The binder covers a surface of a nucleotidyl transferase of the AbiEii/AbiGii toxin family from Actinomycetes, where an exposed loop of aromatic and charged residues lies among helices. The sequence shown may be a single domain of the protein. Nothing here is measured: all structures and outcomes are computed predictions.

Target sequence: MARTRTPRQALGEHFAEKLHALTRDYGDWPNTRVKDLVDLVLLIENGLAPDGELVDVCRHVFTVRATHALPEEIPDLPPRWDIDYPTQAQGLTNVPADLSSALGFVRDFWQRTIACDHGGRERH

Starting minibinder, 79 residues: NPDYKTIEEYTKGGVIYARLQLISNPDYYFEAQFPTSNPDEPIKITIFDKKGNKIKEIEAASYAEPEEIVKDVKKAISQ

Predicted starting complex, target first:
């Protein structure tokens, strides 16, 4: 019997990987992160729940990757993404057409998710 | 300090094409195709010398970090 993650855990892991990529400072590396925002929107639209289990999955992924801390707030994105994002979102149903709407959607989801964080189990 | 800089970047047909220079070894550059819409497809990388001759083609996982890709490019150059 193979050990596999549940479909819900796989969805959470995909979200965590995309969140990590979106929030890492890549410097001069090509602008591939714009699509990660689209992917985050799609993951949320596909029924990902904003809960403490998702926080635990995200915390694990960020710990393993070890490039930066799990953000309490998703940072502002490069201004030039206002131009790049609409191209990547074009033709996708239920994906906001503009960057600020997409970022706001994901930020709202993340704030609701963090609010479910049982860091109260580890507060202080 | 990353050991790369992007010389040229454009999008065509849902693929990001980039030309990157190694800062530590400017006698070579590489071109990469990033499959932004399909994470199961590999990043396709072609390495050139400064005269524009194709040296090697390699692939990287779509989720590969920049440092992993640069390491693979350097390894391919030294072989």
């Amino acid at each position: 019997m193979a050990r596999t993650r549940t479909p819900r855990q796989a969805l959470g892991e995909h979200f965590a990987e995309k969140l990590h990529a979106l929030t890492r400072d890549y410097g001069d590396w090509p602008n591939t992160r714009v699509k990660d925002l689209v992917d985050l929107v799609l993951l949320i639209e596909n029924g990902l729940a904003p809960d403490g289990e998702l926080v635990d999955v995200c915390r694990h992924v960020f710990t393993v990757r070890a490039t930066h801390a799990l953000p309490e707030e998703i940072p502002d994105l490069p201004p030039r993404w206002d131009i790049d994002y609409p191209t990547q979102a074009q033709g996708l149903t239920n994906v906001p057409a503009d960057l600020s709407s997409a970022l706001g959607f994901v930020r709202d989801f993340w704030q609701r998710t963090i609010a479910c964080d049982h860091g109260g189990r580890e507060r202080h | 300090n990353p050991d790369y800089k992007t010389i040229e970047e454009y999008t065509k047909g849902g693929v990001i094409y980039a030309r990157l220079q190694l800062i530590s070894n400017p006698d070579y550059y590489f071109e990469a195709q990033f499959p932004t819409s399909n994470p199961d497809e590999p990043i396709k990388i072609t390495i050139f010398d400064k005269k524009g001759n194709k040296i090697k083609e390699i692939e990287a996982a779509s989720y590969a970090e920049p440092e992993e890709i640069v390491k693979d490019v350097k390894k391919a150059i030294s072989q």

The binder's strands face the target's Asp28, Trp29, Pro30 and Thr32, while its helix and the preceding loop meet the target's Arg24, Tyr26 and Trp29. Every mutation is in the binder, and each trial is compared with the reference, the best design so far.

## Trial 1: positions 9, 34 and 36

Glu9Thr + Phe34Ile + Thr36Glu alters two strand residues and a loop. Glu9 rests on the target's Pro30, Phe34 covers its Trp29, Pro30 and Thr32, and Thr36 grazes its Gln88. The calculation disfavors the variant and cannot place it reliably. A smaller side chain at 34 or a new charge at 36 could be responsible, but neither is tested alone.

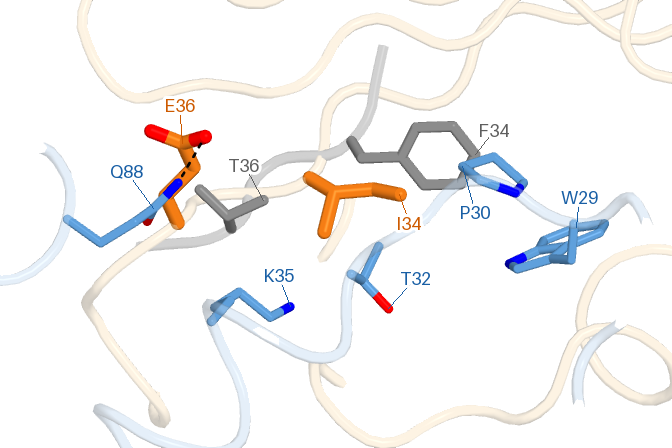
Phe34Ile and Thr36Glu near target Trp29, Pro30, Thr32 and Gln88, with old side chains gray, new ones orange and target residues blue. In every panel, a dashed line is a polar contact in that particular model; the discussion ignores those that don't recur across predictions.

## Trial 2: positions 65 and 66

Glu65Trp + Pro66Trp changes the entry to the helix. Glu65 forms a salt bridge with the target's Arg24 and a hydrogen bond with its Tyr26, while Pro66 lies against its Tyr26 and Trp29. The modelled interaction gets much weaker, and the binding position becomes uncertain. Tryptophan cannot replace the charge pair, and the large rings may crowd this corner.

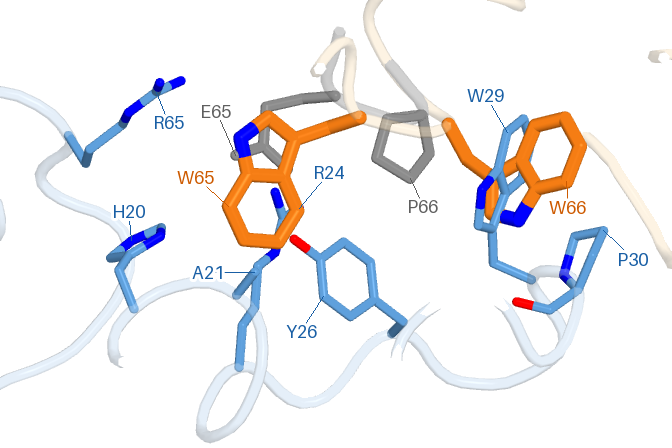
Glu65Trp and Pro66Trp laid onto the earlier pose, near target Arg24, Tyr26 and Trp29.

## Trial 3: positions 9, 65 and 67

Glu9Asp + Glu65Phe + Glu67Leu shortens the side chain on the target's Pro30 and replaces both glutamates paired with its Arg24. This combination is strongly disfavored by the calculation. No dependable complex emerges, plausibly because hydrophobic groups leave the arginine without an acidic partner.

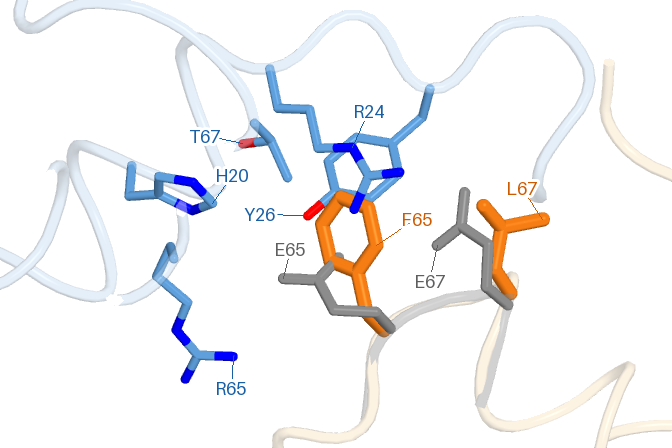
Glu65Phe and Glu67Leu laid onto the earlier pose, beside target Arg24 and Tyr26.

## Trial 4: positions 18, 63 and 67

In Ala18Ser + Tyr63Phe + Glu67Ala, the strand residue Ala18 brushes the target's Pro30, the loop residue Tyr63 has no lasting contact, and Glu67 pairs with the target's Arg24. The modelled interaction weakens sharply, leaving the arrangement unresolved. Losing Glu67, as in trial 3, is the likeliest cause, though the other mutations may contribute.

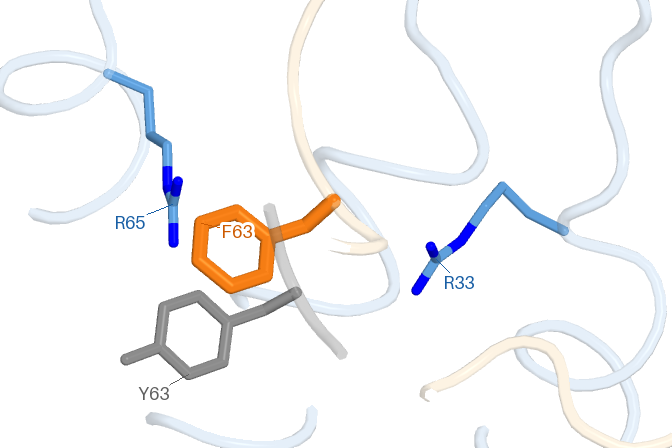
Tyr63Phe with target Arg33 and Arg65.

## Trial 5: positions 5, 37 and 65

Lys5Asn + Ser37Glu + Glu65Arg changes a strand lysine that skims the target's Asp28, a loop serine with no regular partner, and the glutamate bonded to the target's Arg24 and Tyr26. The calculation heavily disfavors it and finds no convincing placement. Arginine at 65 would face another positive charge, probably turning attraction into repulsion.

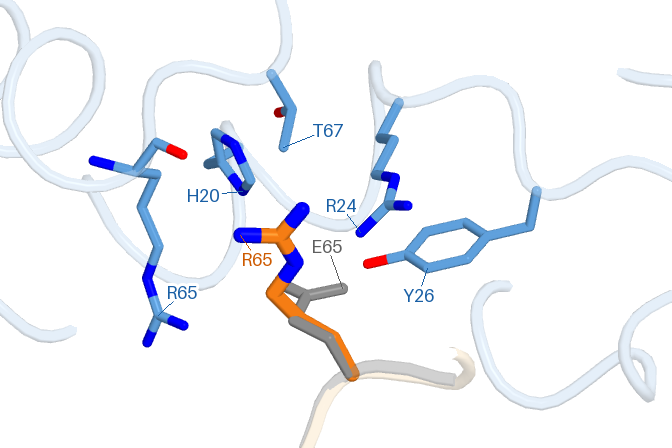
Glu65Arg laid onto the earlier pose, near target Arg24, Tyr26 and Arg65.

## Trial 6: positions 6, 20 and 34

Thr6Ile + Leu20Phe + Phe34Glu spans three strands. Thr6 hydrogen-bonds to the target's Asp28, Leu20 leans on its Trp29, and Phe34 covers its Trp29, Pro30 and Thr32. The result is a much weaker modelled interaction with no trustworthy geometry. Burying a carboxylate against tryptophan and proline is usually costly, making Phe34Glu the leading suspect.

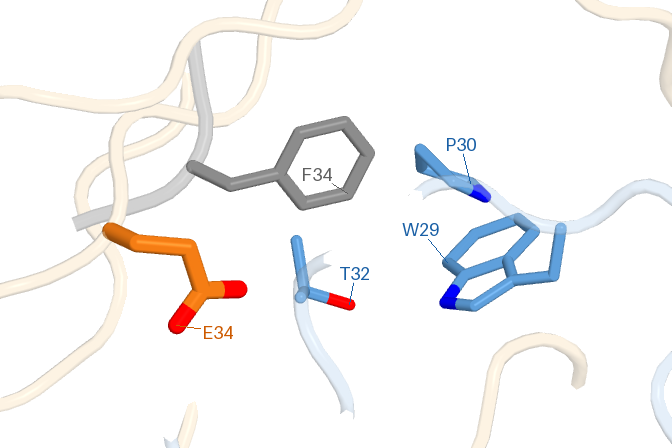
Phe34Glu against target Trp29, Pro30 and Thr32.

## Trial 7: positions 6, 37 and 63

Thr6Ala + Ser37Leu + Tyr63Asp trims the threonine bonded to the target's Asp28 and replaces two loop residues that lack persistent contacts. The modelled interaction gets much stronger, and this design becomes the reference.

Ala6 loses the side-chain hydrogen bond but keeps its backbone bond and close contact with the target's Asp28. Leu37 lightly meets the target's Thr87, and Asp63 its Arg33. Elsewhere, binder Asp40 gains a salt bridge with target Lys35, and binder Ile16 shifts from target Thr32 to Pro30. An extra acid near arginines and a wider footprint may both help, but the credit cannot be divided.

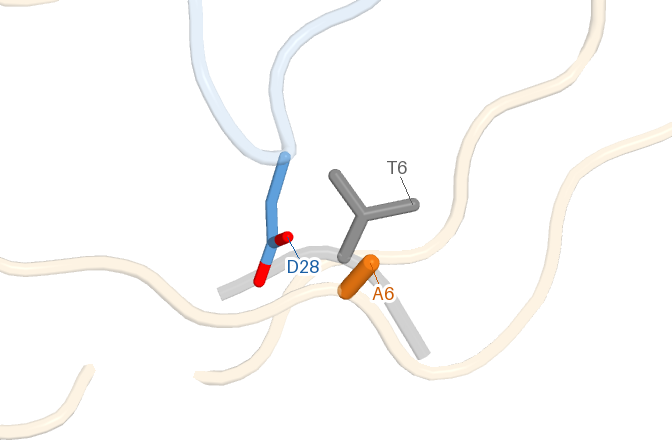
Thr6Ala at target Asp28, with the old binder laid onto the new pose.

## Trial 8: positions 9 and 16

Glu9Phe + Ile16Val changes two strand residues that rest on the target's Pro30. The pair is strongly disfavored by the calculation. Phe9 still meets that proline, but Val16 touches the target's Thr32 instead, and binder Asp40 fits less closely against target Lys35. Poorer coverage of the proline is possible, although these modest shifts hardly explain so large a loss.

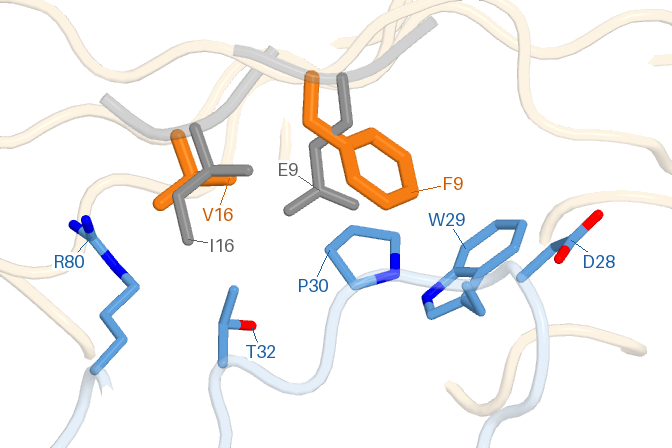
Ile16Val and Glu9Phe around target Pro30 and Thr32.

## Trial 9: positions 6 and 20

Ala6Met + Leu20Gln replaces the alanine against the target's Asp28 and the leucine against its Trp29. The modelled interaction is essentially unchanged, so the reference stays. Met6 keeps the alanine's contacts, while Gln20 remains on the tryptophan and adds a hydrogen bond to the backbone of target Asp28. Position 6 seems tolerant, perhaps because its hydrogen bond comes from the main chain.

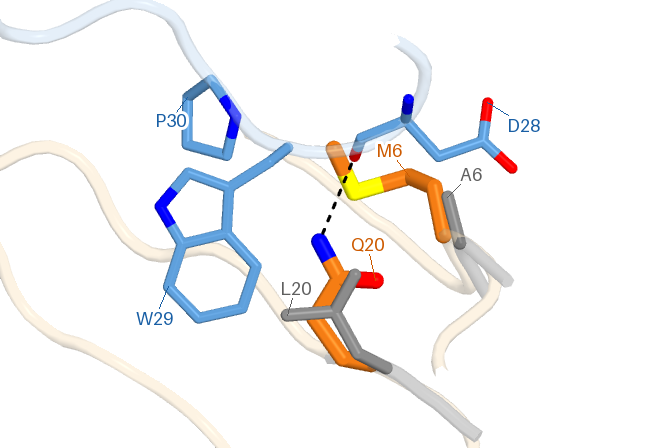
Leu20Gln and Ala6Met beside target Asp28 and Trp29.

## Trial 10: positions 16 and 20

Ile16Gly + Leu20Asn shrinks the side chains lying on the target's Pro30 and Trp29, respectively. A far weaker modelled interaction follows, with no well-defined complex. Glycine removes nonpolar surface and can destabilize a strand, while asparagine may lack the reach that lets glutamine serve at 20.

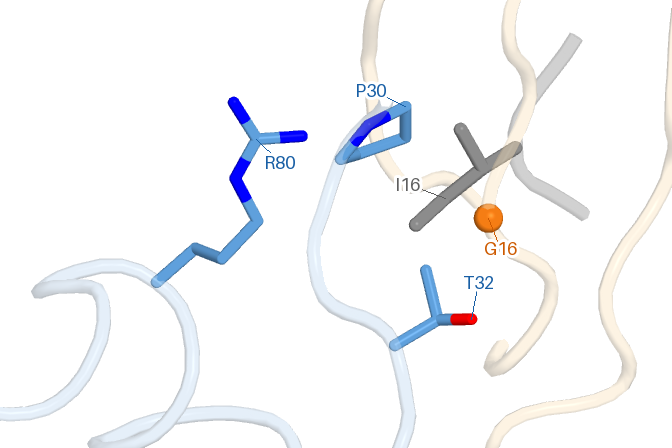
Ile16Gly near target Pro30, Thr32 and Arg80.

## Trial 11: positions 20, 34 and 64

Leu20Tyr + Phe34Ala + Ala64Leu alters the leucine on the target's Trp29, the ring across its Trp29, Pro30 and Thr32, and a loop alanine just reaching its Arg33. The calculation strongly disfavors the set and leaves its position in doubt. Alanine at 34 probably opens a gap in the nonpolar contact, though the larger residues at 20 and 64 might also clash.

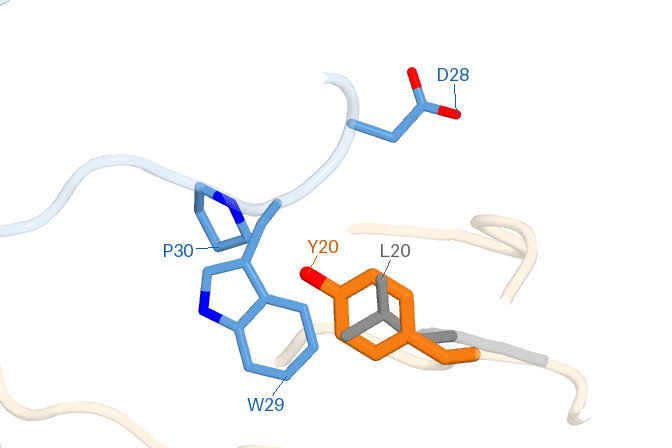
Leu20Tyr beside target Asp28, Trp29 and Pro30.

## Trial 12: positions 34, 65 and 66

Phe34Tyr + Glu65Asp + Pro66Gly adds a hydroxyl to the ring over the target's Trp29, Pro30 and Thr32. It also shortens Glu65, now paired with the target's Arg24 and Arg65, and removes the proline against its Arg24, Tyr26 and Trp29. The modelled interaction gets much weaker, and no reliable placement is found. Aspartate may fall short of the arginines, glycine may loosen the helix start, or the hydroxyl may be awkward to bury.

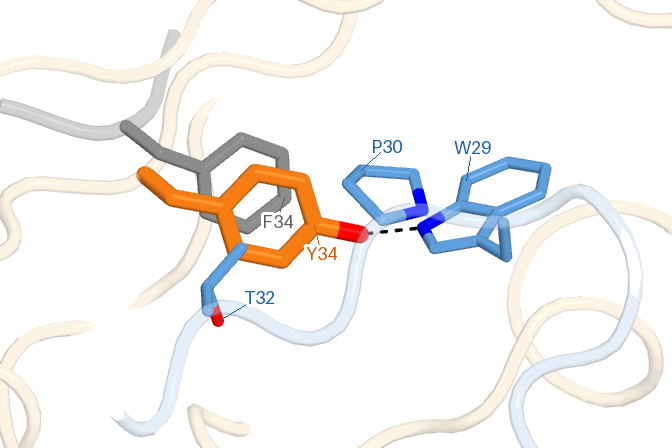
Phe34Tyr against target Trp29, Pro30 and Thr32.

## Trial 13: positions 4, 9 and 34

Tyr4Ile + Glu9Gln + Phe34Ile replaces both the tyrosine and the phenylalanine flanking the target's Trp29, plus the glutamate on its Pro30. The calculation shows no real preference, and the reference is retained.

Both isoleucines keep their predecessors' contacts, while Gln9 only skims the proline. Binder Ala32 takes over from Phe30 against the tryptophan, binder Glu65 gains a salt bridge with target Arg33, and binder Asp40 leaves target Lys35. Position 34 evidently need not be aromatic here, which suggests that trial 1 reflects its other mutations or its different background.

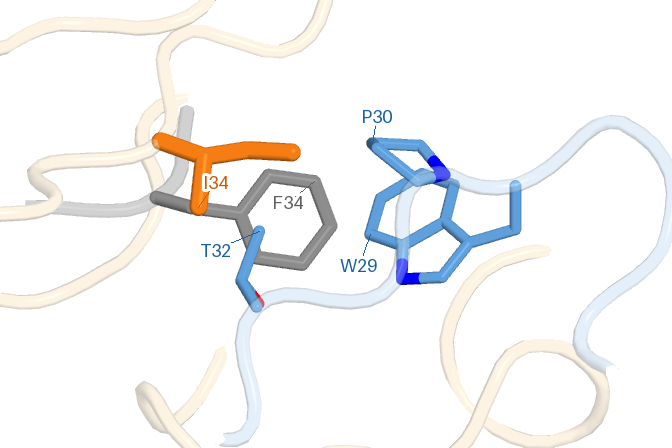
Phe34Ile against target Trp29, Pro30 and Thr32.

## Trial 14: positions 30 and 64

Phe30His + Ala64Val changes a strand ring against the target's Trp29 and the alanine at the fringe of its Arg33. The modelled interaction is greatly weakened. His30 no longer holds the tryptophan, and Val64 remains marginal. Binder Thr36 and Leu37 reach target Asp84 and binder Glu65 pairs with target Arg33, while binder Asp40 loses target Lys35. A more polar ring beside the tryptophan may cost more than those gains return.

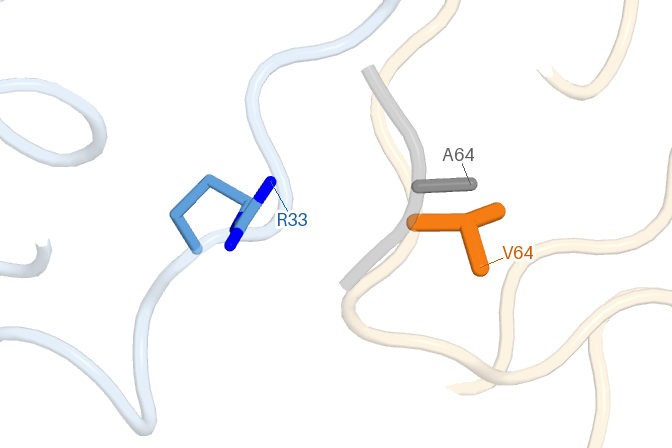
Ala64Val next to target Arg33.

## Trial 15: positions 37, 64 and 66

Leu37Phe + Ala64Tyr + Pro66Met enlarges residues that brush the target's Thr87 and Arg33, along with the proline nestled against its Arg24, Tyr26 and Trp29. The variant is heavily disfavored by the calculation, which cannot settle on a complex. As in trials 2 and 12, the proline's compact, rigid shape may be missed, although crowding in the loops is also plausible.

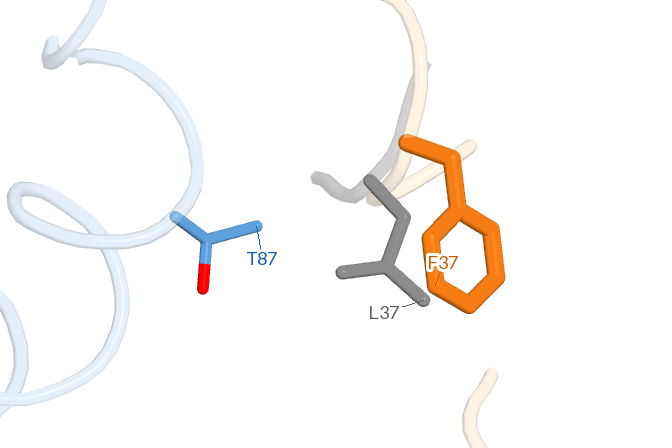
Leu37Phe laid onto the earlier pose, beside target Thr87.

## Trial 16: positions 9 and 20

Glu9Gln + Leu20Phe neutralizes the side chain on the target's Pro30 and makes the one on its Trp29 aromatic. The calculation favors the pair, and it becomes the reference.

Phe20 lies against the tryptophan, and Gln9 grazes the target's Asp28 and Pro30. Binder Leu37 gains target Asp84 and binder Glu65 pairs with target Arg33, while binder Ala6 loses its backbone bond to target Asp28 and binder Asp40 leaves target Lys35. Ring-to-ring contact and less negative charge near that Asp28 could each help, but neither is isolated. The result suggests that Leu20Phe was not the main problem in trial 6.

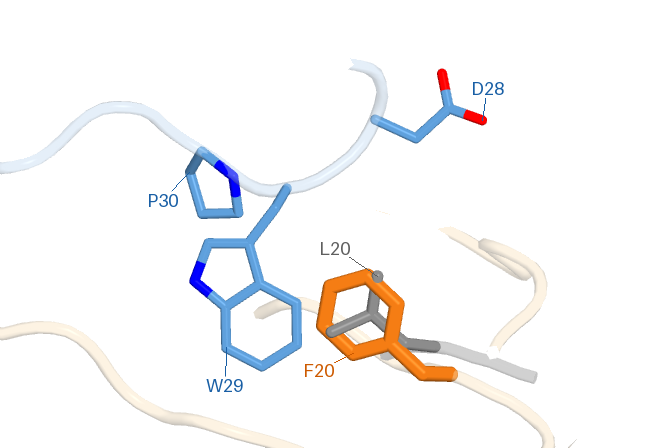
Leu20Phe beside target Asp28, Trp29 and Pro30.

## What the target wants

The best design carries Thr6Ala + Glu9Gln + Leu20Phe + Ser37Leu + Tyr63Asp. Its modelled interaction is much stronger than the starting design's, and its interface is predicted with confidence.

Final sequence: NPDYKAIEQYTKGGVIYARFQLISNPDYYFEAQFPTLNPDEPIKITIFDKKGNKIKEIEAASDAEPEEIVKDVKKAISQ

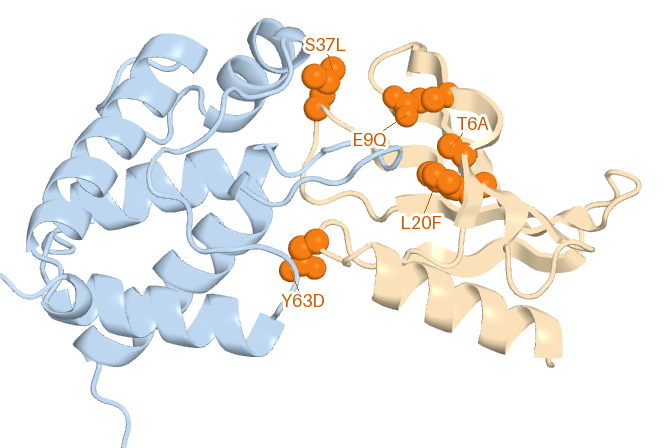
The final complex, with the target pale blue, the binder pale orange and side chains that differ from the start as orange spheres.

The predictions favor a largely nonpolar cradle for the target's Trp29, built from binder Tyr4, Phe20, Phe30, Phe34, Pro66 and Ile69, with Ile16, Ala18 and Phe34 covering the target's Pro30. Isoleucine appears acceptable at 4 and 34, as does glutamine at 20. Position 6 accommodates alanine or methionine.

They also favor acids facing the target's arginines: binder Glu65 and Glu67 at Arg24, and Glu65 at Arg33, where Asp63 adds a backbone hydrogen bond. At the other edge, binder Thr36, Leu37 and Pro39 supply hydrogen bonds and close contacts across the target's Lys35, Arg80, Asp84, Thr87 and Gln88. The salt bridge from binder Asp40 seems dispensable.

The calculation disfavors variants that replace Glu65, Pro66 or Glu67, shrink Ile16, enlarge Ala64, put histidine at 30, or put glutamate, alanine or tyrosine at 34. Each of these changes comes with other mutations, so they are grounds for caution and not isolated effects.